# Editing a minibinder against immunity protein 10

The binder covers a surface of loops and helices where exposed hydrophobic side chains lie among aspartates. This surface belongs to immunity protein 10 of a polymorphic toxin system from Actinomycetes, and the sequence shown may be one domain of that protein.

Target: MITVQFTVRPGQGDPSGFDLGDMSVTGGLGTADSAGRTPDQGMMIYLSVTQLLDSLRAFLSGNGKTLTFTGVDTSFSLVFRRSKDGISVAFKDGIIARTASDELASAVLGAAESLSLTLPPGDPAAPDYADALAAFRPLVSRHEHGGGH

Starting binder, 92 residues: ERLRARARIETDDGEGTLEADIRFERTGRRYDFEADITVNLPSGRELPLHLRLPVWRRHDALEDDAGAVRIAAKAAQKRFGITFRLEIEELE

Predicted starting complex, target first:
């Protein structure tokens, strides 16, 4: 089981594609959280999620053994490793989750859909974010032979 | 493609400056946008930012040099938690 949350930090004035935010990923073995750290690991959240959606889609659709994701303008990083039984997620060299690829994709998509509600439609980042979501969605709908129930 | 800019900024605490060295290249549907930005606050404090944007696209936002500087300035405002008005003084 894996839980993913993307949030926008409060108090940043007019909403913008450059807004700082945080990622929180919780698995059965631990939590990766960008918030509350010294040094700070907050990131330009919309740009970071766009990159995560694209890189994770390529990883889950391909045969690579490892994906290292780093957020935009931060040192926050997650390592995804493929094994015969699924995907491990690591933070600071410690595994925090072992999960099925469809479960990981579903959690990431859900968090990204929720975050999309706060990005202004006219912002320069919005088209790339929307494209990343659209490209990612089929990964979630395919877990039962390309369509689910 | 390379752009250097100097701007005056007006903050709640007074006048400062922003200097930016911006490099970008359009490849198909994406831009490689990289900037070295220095904000000098009225207090004399210098705030450097190295910004590297992923695939981020909006042609009208990068149609002119002033647009590129406004992008860099907006990113700096968010990173440093400051608000200012920008007056571009030099573009090269």
């Amino acid at each position: 089981m894996i839980t993913v949350q993307f949030t926008v930090r409060p108090g940043q004035g007019d909403p913008s594609g450059f807004d700082l935010g945080d990622m929180s990923v919780t698995g059965g073995l631990g939590t990766a959280d960008s918030a509350g750290r010294t040094p700070d690991q907050g990131m330009m959240i919309y740009l970071s999620v766009t990159q995560l959606l694209d890189s994770l889609r390529a990883f889950l659709s391909g045969n690579g053994k490892t994906l290292t994701f780093t957020g935009v303008d931060t040192s926050f990083s997650l390592v995804f490793r493929r094994s015969k039984d699924g995907i491990s997620v690591a933070f600071k060299d410690g595994i925090i989750a072992r999960t099925a690829s469809d479960e990981l994709a579903s959690a990431v998509l859900g968090a990204a859909e929720s975050l999309s509600l706060t990005l202004p439609p006219g912002d320069p980042a919005a088209p790339d974010y929307a494209d990343a979501l659209a490209a990612f969605r089929p990964l979630v709908s395919r877990h039962e032979h390309g369509g689910g129930h | 493609e390379r752009l250097r800019a100097r701007a005056r900024i007006e903050t709640d605490d007074g006048e400062g400056t922003l200097e930016a060295d911006i490099r970008f290249e359009r490849t198909g549907r994406r831009y490689d946008f990289e900037a070295d930005i220095t904000v000098n606050l009225p207090s004399g404090r210098e705030l450097p930012l190295h910004l590297r944007l992923p695939v981020w696209r909006r042609h009208d936002a990068l149609e002119d040099d002033a647009g590129a500087v406004r992008i860099a300035a907006k990113a700096a405002q968010k990173r440093f938690g400051i608000t200012f008005r920008l007056e571009i003084e030099e573009l090269e």

Every structure and outcome here reflects a computed view of the interface, not a laboratory measurement. Each round edits the baseline, meaning the best design so far.

Initially, the binder's fourth strand and the following loop lie against target Phe18, Met44, Leu47, Gln51, Val72, Pro124 and Ala125. Its first helix meets target Asp128, while its second crosses target Phe18 and reaches Asp19 and Asp73.

## Round 1: arginine 57 to glycine

Glycine replaces binder Arg57, whose backbone hydrogen-bonds to target Asp128. Against the target, this form is predicted to perform worse than the baseline, which stays. Gly57 makes no stable contact. Because the lost bond involves the backbone, glycine's flexibility may be loosening the first helix.

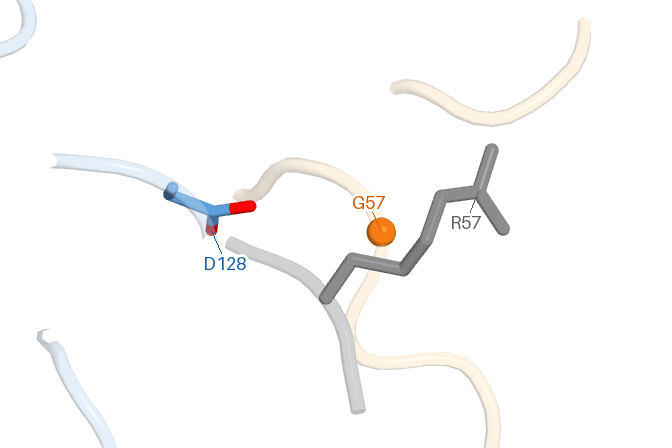
Arginine 57 to glycine, with the old side chain in gray, the new residue in orange and target Asp128 in blue. Throughout, dashed lines are the polar contacts of just the one model drawn; a bond that most other predictions lack is treated as absent in the text.

## Round 2: tryptophan 56 to asparagine, lysine 78 to glutamine

Binder Trp56 contacts target Phe18, Leu47, Pro124 and Ala125. Binder Lys78 rests on target Phe18, forms a salt bridge with Asp19 and hydrogen-bonds to the Gln12 and Asp14 backbones. With asparagine and glutamine in their places, the computed comparison favors the baseline.

Asn56 disengages, and Gln78 hydrogen-bonds to target Gln12 and Ser16 but lacks the salt bridge. Lost aromatic surface, lost charge or both could be responsible.

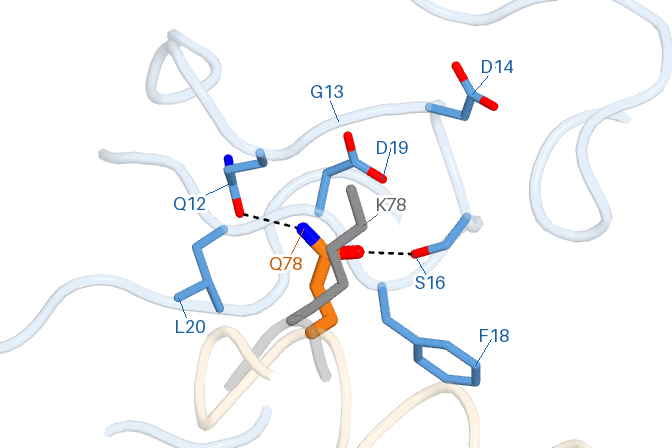
Lysine 78 to glutamine, beside target Gln12, Ser16, Phe18 and Asp19.

## Round 3: leucine 51 to valine, lysine 78 to histidine

Valine replaces binder Leu51, which lies against target Met44, and histidine replaces Lys78, the partner of target Asp19. Carrying both edits, the binder forms a weaker predicted interaction than the baseline, so neither is kept.

The binder shifts, with Val51 only grazing target Asp73 and His78 turning to target Leu20, Asp40 and Asp73. These contacts apparently do not make up for the original ones.

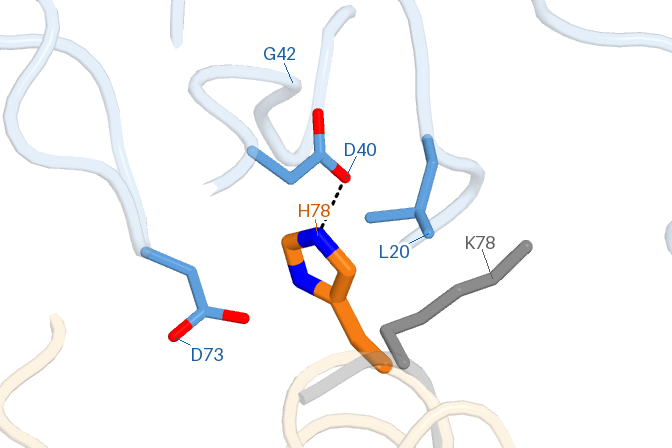
Lysine 78 to histidine near target Leu20, Asp40 and Asp73, with the old binder superimposed on the new pose.

## Round 4: leucine 53 to phenylalanine, isoleucine 71 to phenylalanine

Binder Leu53 and Ile71, both touching target Phe18, become phenylalanines. In the prediction, this variant looks like a better binder than the baseline and replaces it.

In a shifted pose, both rings still touch target Phe18, while Phe53 adds target Leu47 and Val72 and Phe71 adds target Pro124. Binder Trp56 leaves target Phe18 and Leu47. The larger rings probably cover the hydrophobic patch more fully, although their contributions cannot be separated.

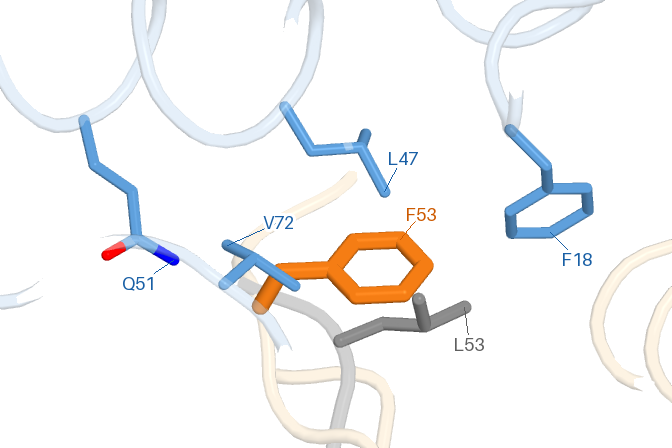
Leucine 53 to phenylalanine, among target Phe18, Leu47, Gln51 and Val72.

## Round 5: leucine 49 to serine

Binder Leu49, on the fourth strand, only brushes target Asp73. Incorporating serine is expected to reduce affinity sharply, and the baseline stands.

Ser49 has no lasting contact, and binder Leu51 loses target Met44. These small changes hardly explain so large a drop; leucine may support the strand within the binder's own fold.

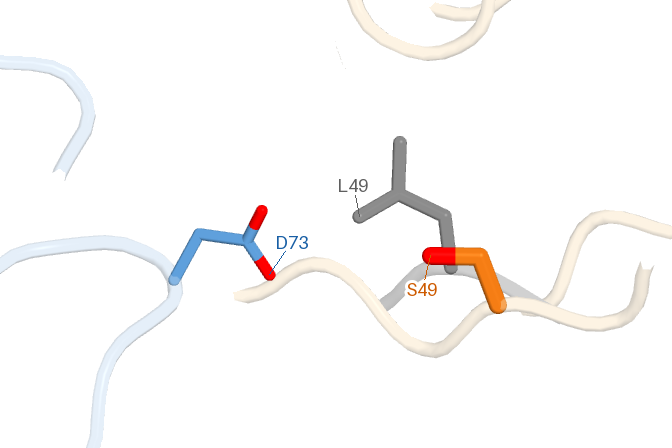
Leucine 49 to serine, near target Asp73.

## Round 6: phenylalanine 71 to aspartate, lysine 78 to leucine

Aspartate replaces binder Phe71, which spans target Phe18 and Pro124, and leucine replaces Lys78, which pairs with target Asp19. This form is modelled as performing far worse against the target than the baseline and is dropped.

Both new residues touch only target Phe18. A carboxylate probably suits that nonpolar ring poorly, and leucine cannot reproduce lysine's polar bonds.

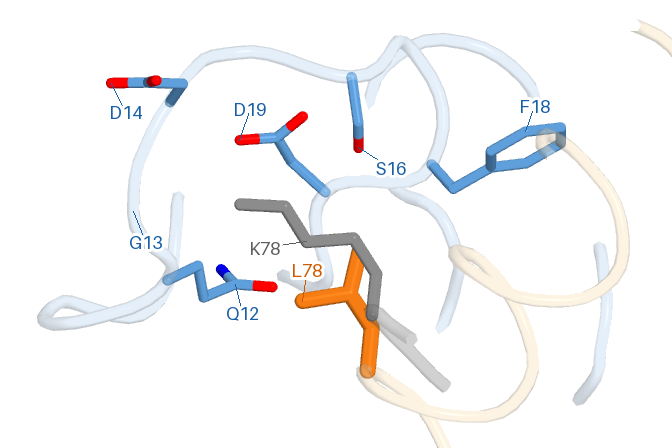
Lysine 78 to leucine, beside target Gln12, Asp14, Phe18 and Asp19.

## Round 7: phenylalanine 71 to leucine, lysine 78 to histidine

The same binder residues, both resting on target Phe18, now become leucine and histidine. The calculation places the variant far below the baseline, which is retained.

The binder cannot be placed reliably, so its new contacts are unknown. Histidine, being shorter and mostly neutral, may be a poor substitute for lysine, but leucine could also contribute.

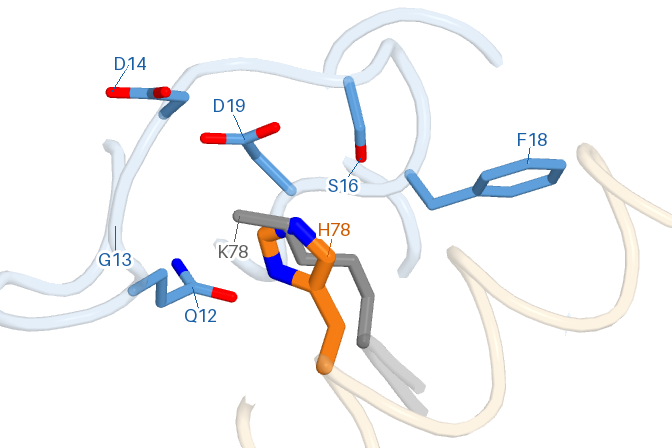
Lysine 78 to histidine, with target Gln12, Asp14, Phe18 and Asp19.

## Round 8: proline 54 to tyrosine, lysine 74 to glutamate

Binder Pro54, on the fourth strand, touches target Gln51, and Lys74, on the second helix, touches target Phe18. Carrying tyrosine and glutamate there, the binder forms a stronger predicted interaction than the baseline, and both edits are kept.

Tyr54 hydrogen-bonds to target Asp54 and, through its backbone, to target Gln51. Glu74 stays on target Phe18, while binder Phe71 loses target Pro124. Tyrosine offers a hydroxyl and a backbone NH that proline lacks, a plausible benefit, though neither edit is tested alone.

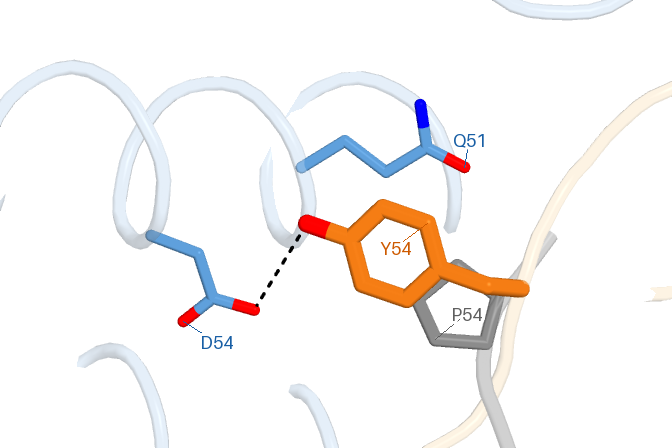
Proline 54 to tyrosine, beside target Gln51 and Asp54.

## Round 9: glutamate 74 to aspartate, arginine 79 to methionine

Binder Glu74 touches target Phe18. Binder Arg79 lies on target Leu20, hydrogen-bonds to the Gly42 and Asp73 backbones and forms a salt bridge with Asp73. The aspartate and methionine variant looks like a far worse binder than the baseline in the model and is discarded.

Asp74 keeps the ring contact, whereas Met79 meets target Met44 and Asp73 without polar bonds. Losing arginine's bonds is a likely cause, though not an isolated one.

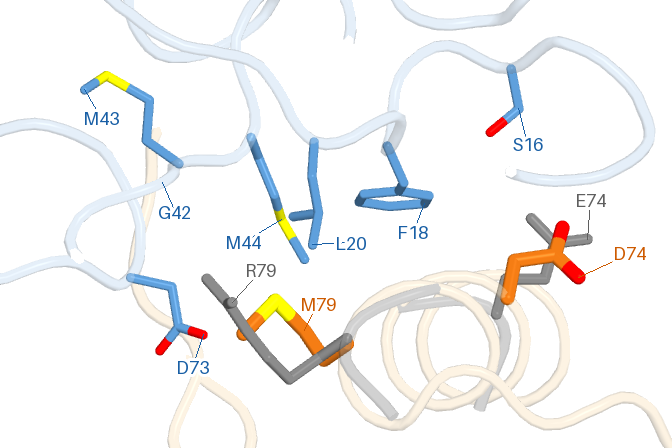
Arginine 79 to methionine and glutamate 74 to aspartate, with target Phe18, Leu20, Met44 and Asp73.

## Round 10: lysine 78 to tyrosine

Binder Lys78, bonded to target Gln12, Asp14 and Asp19, changes alone. Incorporating tyrosine is predicted to lower affinity greatly, so the baseline remains.

Tyr78 preserves the hydrogen bonds to the target backbone and the packing, but not the salt bridge. Binder Phe53 also loses target Phe18. This suggests that positive charge matters here, consistent with the earlier replacements of this lysine.

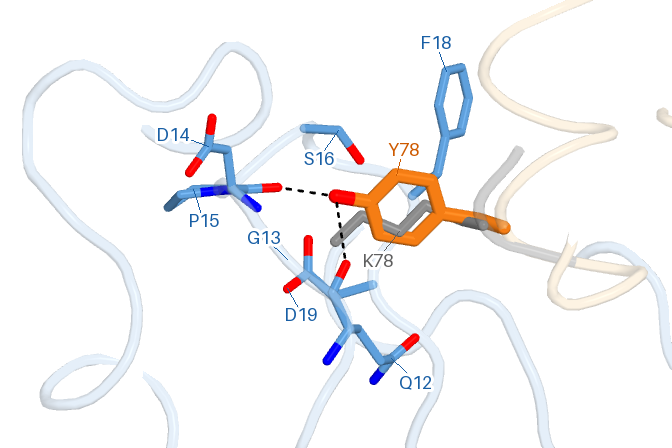
Lysine 78 to tyrosine, beside target Gln12, Asp14, Ser16, Phe18 and Asp19.

## Round 11: arginine 58 to isoleucine

Isoleucine replaces binder Arg58, a first-helix residue with no persistent target contact. Against the target, this form is computed to perform better than the baseline and is carried forward.

Ile58 settles against target Pro124, Ala125 and Asp128, and its backbone hydrogen-bonds to Asp128. Binder Trp56 trades a hydrogen bond to target Asp54 for packing against it and target Thr50. A nonpolar side chain probably suits the proline and alanine surface better than a charged one.

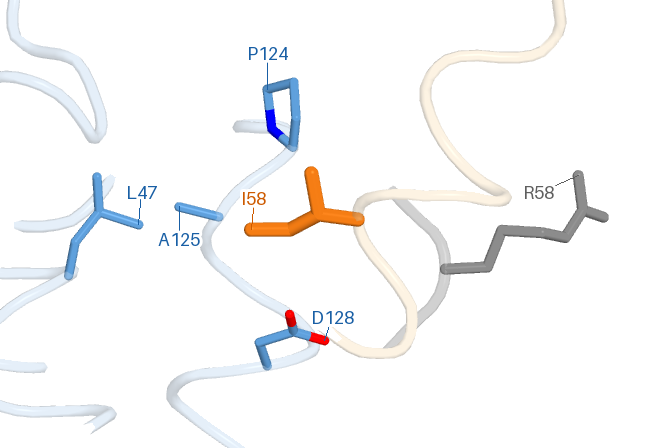
Arginine 58 to isoleucine near target Pro124, Ala125 and Asp128, with the old binder superimposed on the new pose.

## Round 12: glutamate 74 to histidine, arginine 79 to valine

Binder Glu74 now hydrogen-bonds to target Ser16 besides touching Phe18, and binder Arg79 pairs with target Asp73. With histidine and valine substituted, the computed comparison strongly favors keeping the baseline.

No dependable binding arrangement emerges. Valine's inability to pair with aspartate is a possible reason, but the contacts cannot confirm it.

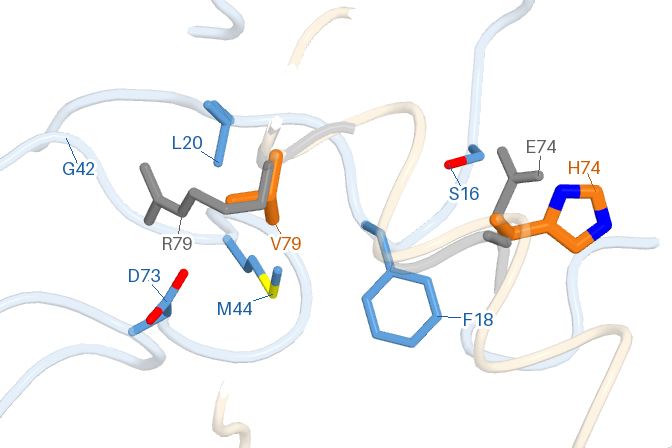
Glutamate 74 to histidine and arginine 79 to valine near target Ser16, Phe18 and Asp73, with the variant superimposed on the earlier pose.

## Round 13: valine 55 to asparagine, alanine 75 to methionine

Binder Val55, on the fourth strand, skims target Asp128, and Ala75, on the second helix, sits against target Phe18. Carrying asparagine and methionine, the binder forms a far weaker modelled interaction than the baseline, and both edits are rejected.

Its placement is too uncertain to assign contacts. Methionine might crowd target Phe18, or asparagine might destabilize the strand.

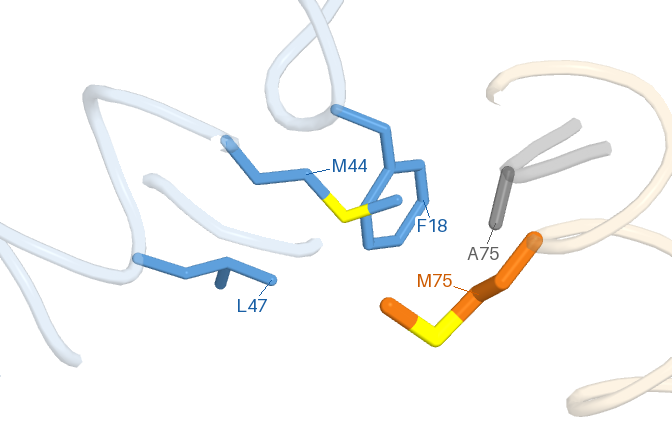
Alanine 75 to methionine, with target Phe18, Met44 and Leu47.

## Round 14: isoleucine 58 to tryptophan

Tryptophan replaces binder Ile58, which covers target Pro124, Ala125 and Asp128. As predicted, this variant looks like neither a better nor a worse binder than the baseline, so isoleucine stays.

Trp58 additionally reaches target Phe18 and Leu47, but binder Phe53 loses target Phe18, and binder Leu62 and Phe71 lose target Pro124. The large ring seems to take over surface that its neighbors already cover.

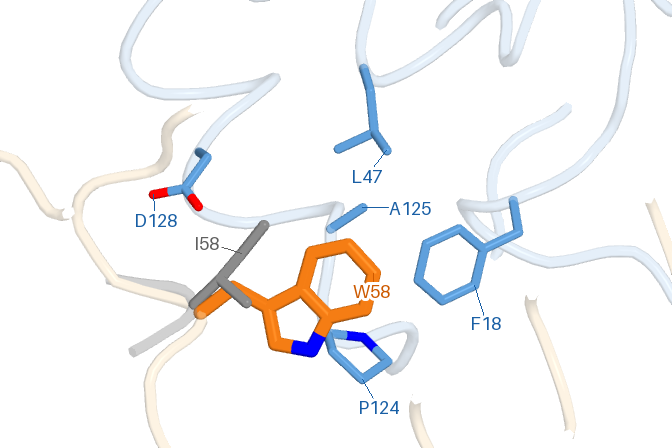
Isoleucine 58 to tryptophan, among target Phe18, Leu47, Pro124, Ala125 and Asp128.

## Round 15: phenylalanine 71 to tryptophan, lysine 78 to methionine

Binder Phe71 contacts target Phe18 and Pro124, and binder Lys78 pairs with target Asp19. Incorporating tryptophan and methionine is expected to reduce affinity, leaving the baseline in place.

Trp71 misses target Pro124, and binder Ile58 loses target Pro124 and Ala125. Met78 lies along target Gln12, Phe18 and Asp19 without polar bonds. Extra bulk or missing charge could explain the decline.

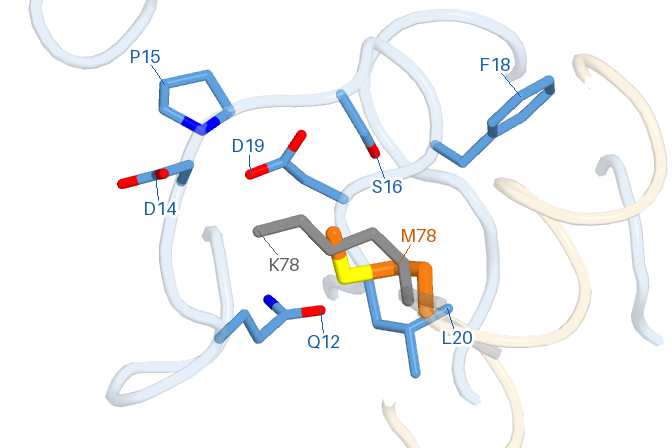
Lysine 78 to methionine, beside target Gln12, Phe18 and Asp19.

## Round 16: tryptophan 56 to histidine, glutamate 74 to asparagine

Binder Trp56 rests against target Thr50, Asp54 and Asp128, and binder Glu74 against target Ser16 and Phe18. The histidine and asparagine form is predicted to perform worse than the baseline and is set aside.

His56 retains only its backbone hydrogen bond to target Asp128, and Asn74 loses target Ser16. Binder Tyr54 and Ile58 also shed packing, so the smaller side chains may loosen the surrounding interface.

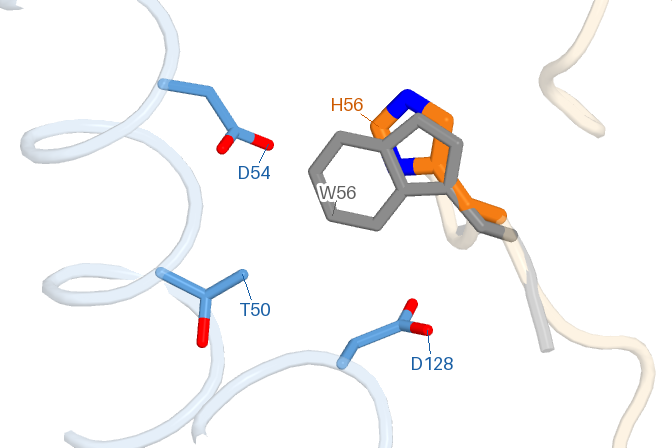
Tryptophan 56 to histidine, beside target Thr50, Asp54 and Asp128.

## Round 17: arginine 30 to lysine, phenylalanine 71 to tyrosine

Lysine replaces binder Arg30, which just reaches target Asp54 from the third strand, and tyrosine replaces Phe71, which lies on target Phe18 and Pro124. The calculation puts the variant far behind the baseline, which is kept.

Both positions retain their contacts, but binder Tyr54 loses target Asp54 and its packing against Gln51, and binder Glu74 approaches the like-charged target Asp123. The added hydroxyl may disturb the fit, although an effect of lysine cannot be excluded.

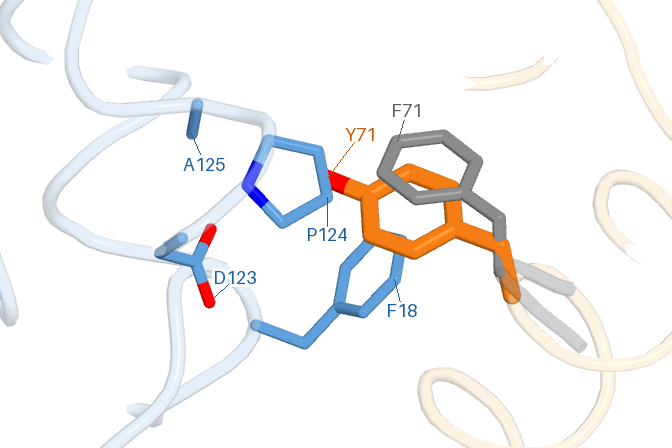
Phenylalanine 71 to tyrosine, with target Phe18, Asp123, Pro124 and Ala125.

## The resulting design and the target's preferences

The best design comes from round 11 and is predicted to bind far better than the start. It carries leucine 53 to phenylalanine, proline 54 to tyrosine, arginine 58 to isoleucine, isoleucine 71 to phenylalanine and lysine 74 to glutamate.

Final binder: ERLRARARIETDDGEGTLEADIRFERTGRRYDFEADITVNLPSGRELPLHLRFYVWRIHDALEDDAGAVRFAAEAAQKRFGITFRLEIEELE

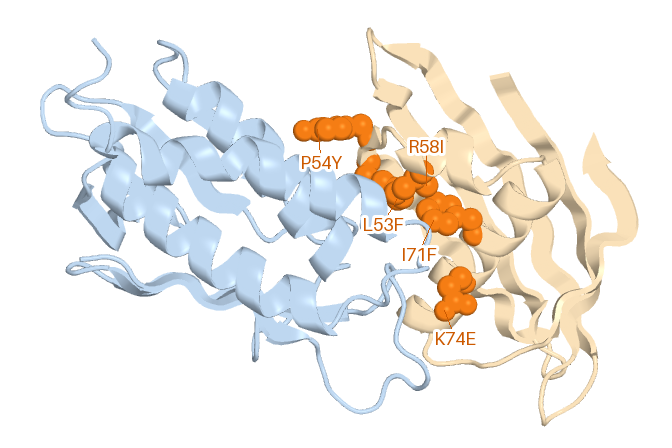
The whole final complex, with the target in pale blue, the binder in pale orange and side chains that differ from the start as orange spheres.

The predictions favor a hydrophobic center, with binder Phe53, Phe71 and a small Ala75 around target Phe18, and binder Leu51 on target Met44. At binder position 58, isoleucine and tryptophan cover target Pro124 and Ala125 with similar results.

Around that center, they favor positive side chains facing aspartates: binder Lys78 with target Asp19, Arg79 with target Asp73, and Arg57 with target Asp131. Binder Tyr54 and Trp56 supply aromatic packing near target Asp54, binder Glu74 hydrogen-bonds to target Ser16, and the backbone of binder residues 56 to 58 holds target Asp128. Only binder positions 49, 57, 58 and 78 are edited alone, so the other preferences are less certain.

The predictions disfavor removing the charge at binder position 78 or 79, glycine at 57, and serine at 49 despite that position's marginal contact. Paired edits also argue against shrinking Trp56, enlarging Ala75 or replacing Phe71, even with another aromatic residue.